Fitting a helical minibinder to GNAT10

How can one small protein cover a greasy, phenylalanine-rich surface while also satisfying the charged side chains around it? Nonpolar groups gain from shedding water, but charges pay for burial unless they find a partner. This site on the chloroplastic GCN5-related N-acetyltransferase 10 (GNAT10) of Arabidopsis thaliana makes both demands.

The target sequence is: CASTESLTSLTQNNAAEIELKYLVSQHGWDVRRLNRDDEDEIRRVSLVQAEAFHIPLALFDDFFFMFFQAEVLSALLYKLKNSPPDRYACLVAEQTSETETLSSSSVVGVVDVTAQTESSVLRYFPGVEEYLYVSGLAVSKSQRRKKMASTLLKACDVLCYLWGFKLLALRAYEDDAAARNLYSNAGYSVVETDPLWTSTWIGRKRRVLMSKRFS

The starting binder, 86 residues long, is: DPEARELAWEALELMSEGEWEEALEILDEAIKINPENAKAYLRKGLVLALMGRHDEAVRAFERAVEVAPTDPLAKLALEIAKEALE

Predicted complex (target, then binder):
Amino acid sequence: CASTESLTSLTQNNAAEIELKYLVSQHGWDVRRLNRDDEDEIRRVSLVQAEAFHIPLALFDDFFFMFFQAEVLSALLYKLKNSPPDRYACLVAEQTSETETLSSSSVVGVVDVTAQTESSVLRYFPGVEEYLYVSGLAVSKSQRRKKMASTLLKACDVLCYLWGFKLLALRAYEDDAAARNLYSNAGYSVVETDPLWTSTWIGRKRRVLMSKRFS
Amino acid sequence: DPEARELAWEALELMSEGEWEEALEILDEAIKINPENAKAYLRKGLVLALMGRHDEAVRAFERAVEVAPTDPLAKLALEIAKEALE
Repeated sequence: CASTESLTSLTQNNAAEIELKYLVSQHGWDVRRLNRDDEDEIRRVSLVQAEAFHIPLALFDDFFFMFFQAEVLSALLYKLKNSPPDRYACLVAEQTSETETLSSSSVVGVVDVTAQTESSVLRYFPGVEEYLYVSGLAVSKSQRRKKMASTLLKACDVLCYLWGFKLLALRAYEDDAAARNLYSNAGYSVVETDPLWTSTWIGRKRRVLMSKRFS
Repeated sequence: DPEARELAWEALELMSEGEWEEALEILDEAIKINPENAKAYLRKGLVLALMGRHDEAVRAFERAVEVAPTDPLAKLALEIAKEALE
């Protein structure tokens, strides 16, 4: 049959796209991996990431924000180019659509997941050689920000399972009760707080290491 | 220089995640290894500006202009940082 390879490719693309497109669909939010071949989506994600750290500057805010966004985009491109697909993922959240449109302009939340082996974490988990680190959780303002964030975190759980890791880790600022409650409700537990002297010597805000174990 | 490239990547990643103080530490290490690293001074100035530490940002951008006097980004960043300080 002249179309066997073509039929197989079409069938595999449709099934794979459907089964792998969304890691989690909950509460009106769909979470999937960033499409690394979609330049517009990559730029949109870098904007969402940069906006999470937007601090209103009195003068020339647009210049420094644009400069920062360019650096954020560079970091994202570097990670996408240089990371194995089972050791780094940028997860994106978009509102569940009743239409079949494939618009990347709807991305409104992101989170990074990276395989790490840092001793600053591993020293608390004997027998664990590597873990997935959750970072860069950024959600646009909306009435359902907490549900979007929790759905992104659930997708991190799914990815942890799919990649065969037993430990998720993240850091949250000690004084950010909303973030700590979000992570606690997602099953993360406090492991360690930054030493007190770091906040008093450098002016650095203290963070808590939080983790979630599986099995 | 592989050490310099790894530091540049580490600093960039930390900056993108809003880890300002850690990024500054890595950028200072990169500058110590290569004091002619204009990009490290630019990134340091940017992070300091985002933190509102405008006098320190100006000094970092001045170093970037000294190292790369034809770099229009360094010159523009310095001008803007000086005006924000006033």

All structures and changes in binding described here come from computation, not from laboratory measurement.

Initially, binder helices 3 to 5 cover target F60, F63, F64, F67 and F68. Helix 1 lies along the target stretch from E71 to K79, and glutamates on helix 2 pair with target R204 and R207. Each candidate is made from, and compared with, the best design so far, called the baseline. Changes always refer to binder residues.

The first candidate is W20F/E21L, in helix 2, where W20 rests against target F53 and F68 and E21 grazes target G203 and R204. It ranks about level with the baseline and is set aside. Binder F20 retains only target F68, while L21 meets target R204, so a small loss and gain may cancel, or neither may matter.

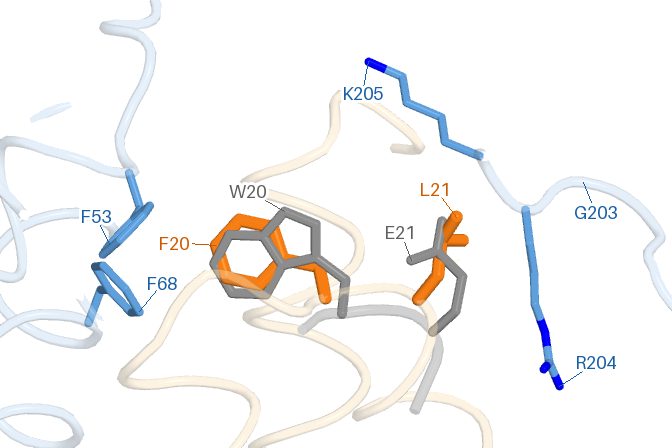
W20F/E21L near target F53, F68 and R204, with old side chains gray, new ones orange and target residues blue. These views use one predicted model apiece and draw its polar contacts as dashes; the description keeps to bonds found in a majority of the models.

M15F/W20F pairs the same change at position 20 with replacement of helix 1's M15, which touches target E71. Predicted affinity decreases sharply. Both new rings contact target F68 and may crowd each other, although M15F is not examined alone.

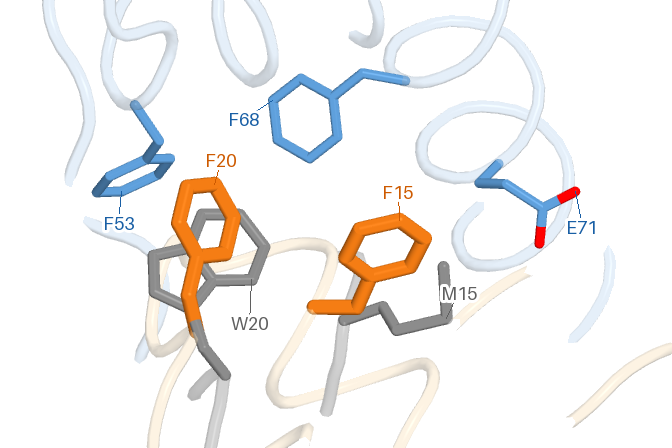
M15F/W20F with target F53, F68 and E71.

In E13M/W20F, the accompanying change replaces a helix 1 glutamate that only brushes target K79. Predicted affinity is essentially unchanged. Binder M13 lies against target A75 and K79, while binder E19 trades its salt bridge to target R207 for a hydrogen bond to target Y173, perhaps offsetting any benefit.

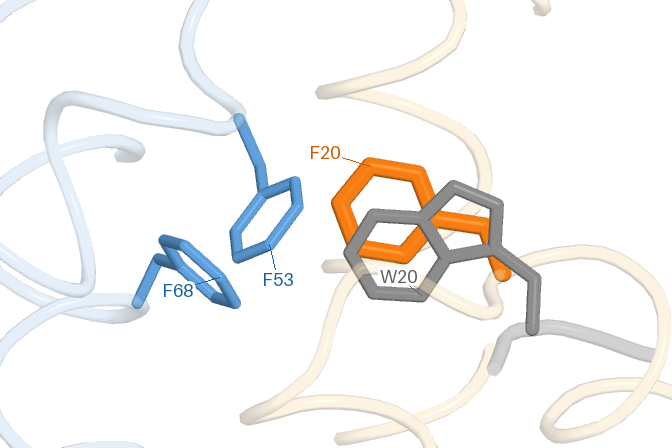
The W20F change beside target F53 and F68.

S16K/W20F instead alters a small helix 1 serine that sits against target V72. The pair is computed to be unfavorable. Binder K16 reaches target Q49, V72 and A75 and forms a salt bridge with target D112. Confining a long, charged side chain here may cost more than these contacts repay.

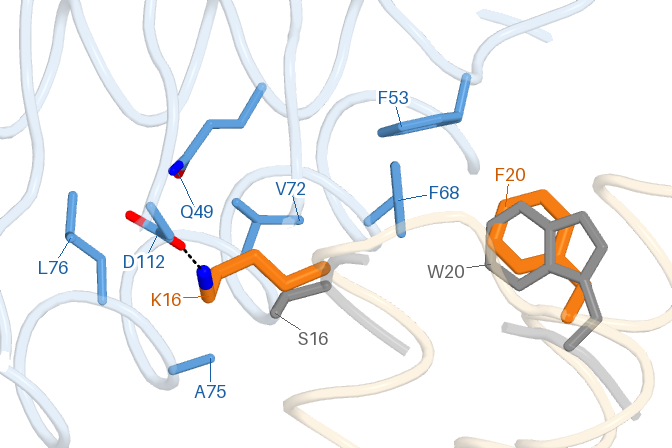
S16K/W20F amid target Q49, F68, V72, A75 and D112.

E21W places a tryptophan where glutamate skims target G203 and R204. This is expected to enhance affinity, and the candidate becomes the baseline. The indole contacts target Y173, W201, G203 and R204, and binder E17 gains a salt bridge to target K79. A broad ring can probably span this surface as glutamate and the earlier leucine cannot.

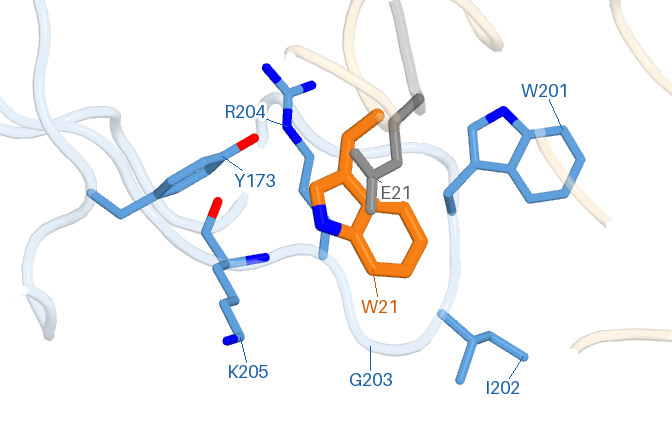
E21W with target Y173, W201, G203 and R204.

Next comes W20F alone, replacing the indole that meets target F53 and F68. The ranking hardly moves, and the baseline stands. The smaller ring keeps target F68 but loses F53, suggesting that the latter contact is dispensable.

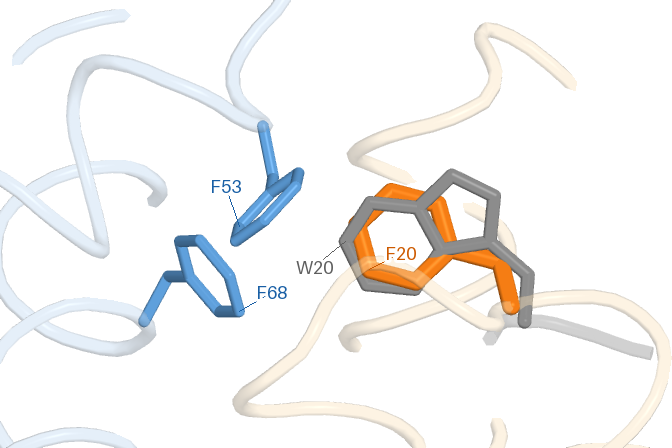
W20F next to target F53 and F68.

W20F/W21E/E22L also removes the indole lying against target Y173, W201, G203 and R204, along with a glutamate that pairs with target R204 and R207. It ranks slightly lower. Binder E21 scarcely reaches target R204, and L22 touches that arginine without pairing with its charge. Either loss could contribute to the small decline.

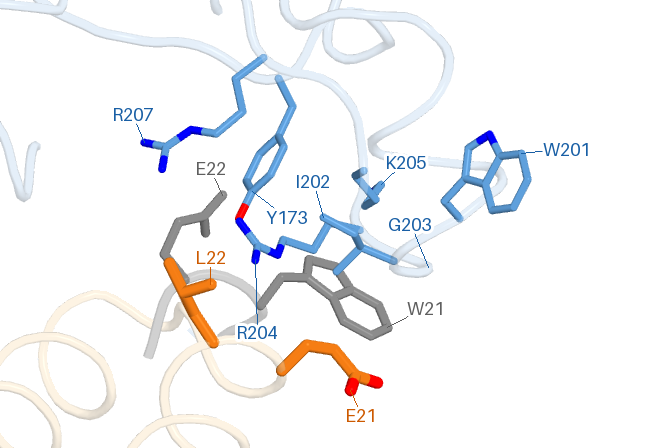
W21E and E22L among target Y173, W201, R204 and R207.

E17R/W20F/W21E combines the same two tryptophan replacements with a charge reversal in helix 1. There, E17 forms a salt bridge with target K79 and a hydrogen bond with target S135, but lies near the target's acidic D112. Predicted affinity decreases. Binder R17 merely touches target S135, and E21 makes only glancing contacts. Relieving the repulsion apparently cannot cover the combined losses.

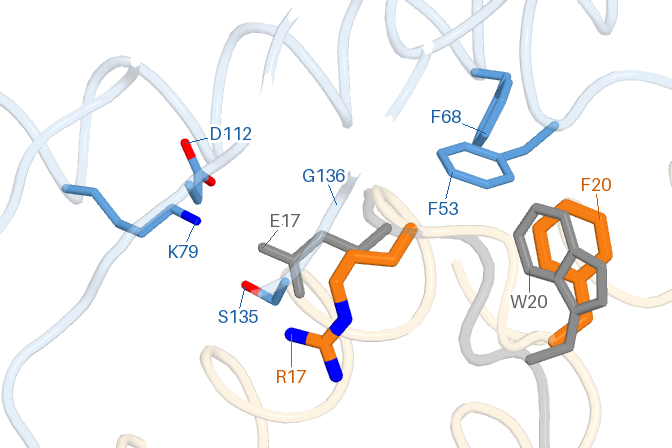
E17R and W20F with target F68, K79, D112 and S135.

In W20F/W21E/L50M, the third change falls on a helix 3 leucine touching target F64 and F68. The combination is expected to reduce affinity. Binder M50 keeps only target F68, and E21 only target R204. Losing the indole at position 21 may be explanation enough, leaving the methionine's effect uncertain.

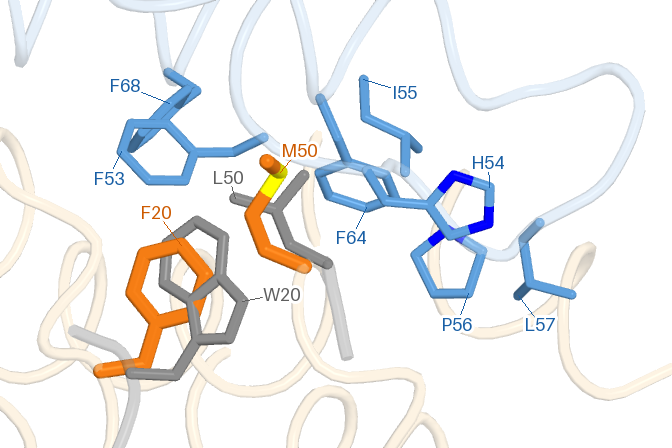
L50M and W20F near target F53, H54, F64 and F68.

W20F/W21E/L46M moves the third change to L46, a helix 3 residue nestled among target F64, F67 and F68. It ranks far lower. The binder cannot be placed reliably, so no new contacts can be read. The cluster may need leucine's branched shape, but the three changes cannot be separated.

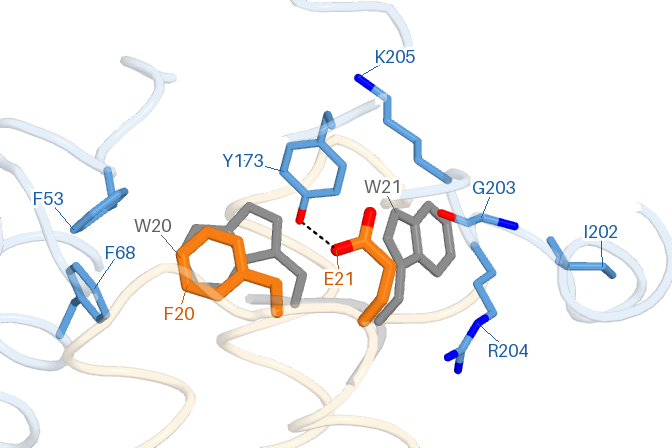
W20F and W21E with target F53, F68, Y173 and R204.

M15L/A49M/L50M reshapes helices 1 and 3, where M15 touches target E71, A49 meets target F64, and L50 meets target F64 and F68. The set is computed to be slightly favorable and joins E21W in the baseline. Binder L15 now contacts target F68, M49 stays with target F64, and M50 spans target H54 and F68. Binder W20 also shifts from target F53 to I55. Together the changes may improve the nonpolar fit, though none can be credited individually.

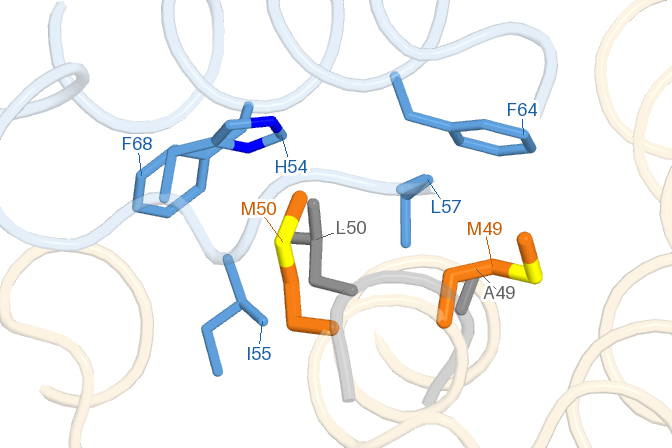
A49M and L50M beside target H54, I55, L57, F64 and F68.

I26K/M51K/A84L alters two residues without steady target contacts, in helices 2 and 3, and a helix 5 alanine touching target F60. Predicted affinity stays about the same, so the baseline is retained. Binder K26 remains unengaged, K51 brushes target I55, and L84 contacts target L59 as well as F60. Extra coverage at this edge seems to add little.

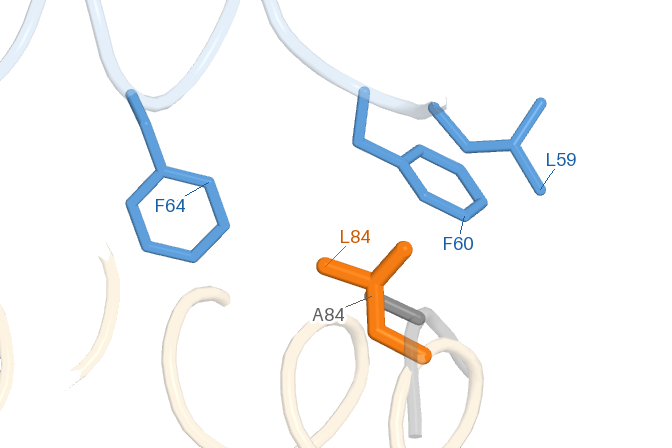
A84L with target L59, F60 and F64.

W20F is now applied to a baseline whose W20 contacts target I55 and F68. Predicted affinity increases, and the change is carried forward. The phenyl ring keeps both partners, while binder W21 regains target Y173. Binder E22 and D28 gain hydrogen bonds to target Y173 and W201, respectively. Since W20F alone was neutral earlier, the smaller ring probably helps helix 2 settle only once the surrounding interface has been reshaped.

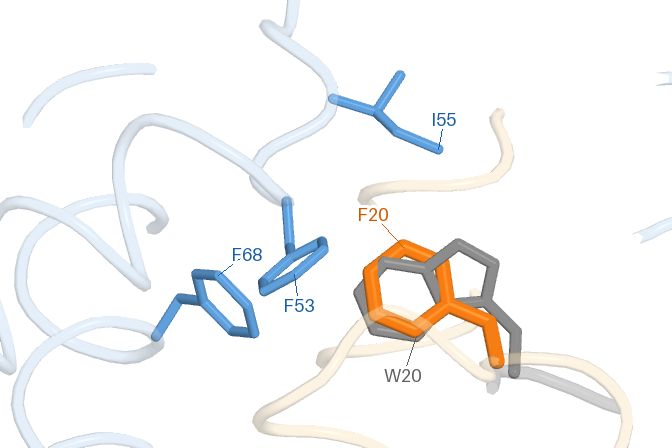
W20F among target F53, I55 and F68.

L42M/L48W replaces two helix 3 leucines, which touch target F67 and W201, respectively. The pair is computed to be strongly unfavorable. Binder M42 still meets target F67, but W48 finds no lasting contact, and binder E17 loses its salt bridge to target K79. The bulky indole may disturb the binder's seating, although neither change is isolated.

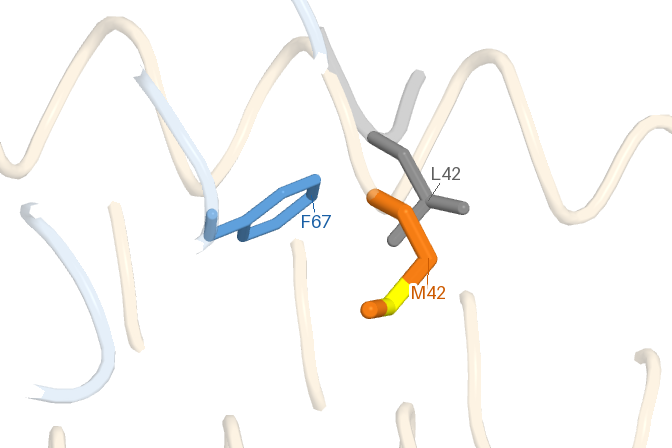
L42M beside target F67.

The best design carries M15L/W20F/E21W/A49M/L50M. It ranks far higher than the start, and its interface is predicted with confidence.

Its sequence is: DPEARELAWEALELLSEGEFWEALEILDEAIKINPENAKAYLRKGLVLMMMGRHDEAVRAFERAVEVAPTDPLAKLALEIAKEALE

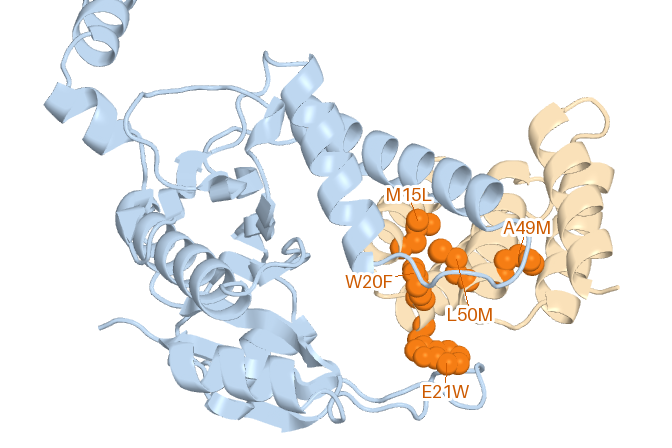
The final complex, with the target pale blue, the binder pale orange and side chains that differ from the start as orange spheres.

For this target, the predictions favor a broad nonpolar face with complementary charges beside it. Binder L42, L46, F61, L73 and I80 cover the target's phenylalanines, supported by L15, M49 and M50 as a group. In that setting, phenylalanine is preferred to tryptophan at binder position 20. Position 21 favors a large aromatic side chain reaching target Y173 and W201, with L48 also meeting that target tryptophan. Salt bridges join binder E17 to target K79, binder E19, E22 and E25 to the target's R204 and R207 patch, and binder R43 to target E71.

The predictions argue against surrendering binder W21, and against combinations containing phenylalanine at 15, positive charge at 16 or 17, or replacements of the leucines at 42, 46 and 48. They also favor judging each side chain among its neighbors, since added contacts need not help, and a change that is neutral in one background can be favorable in another.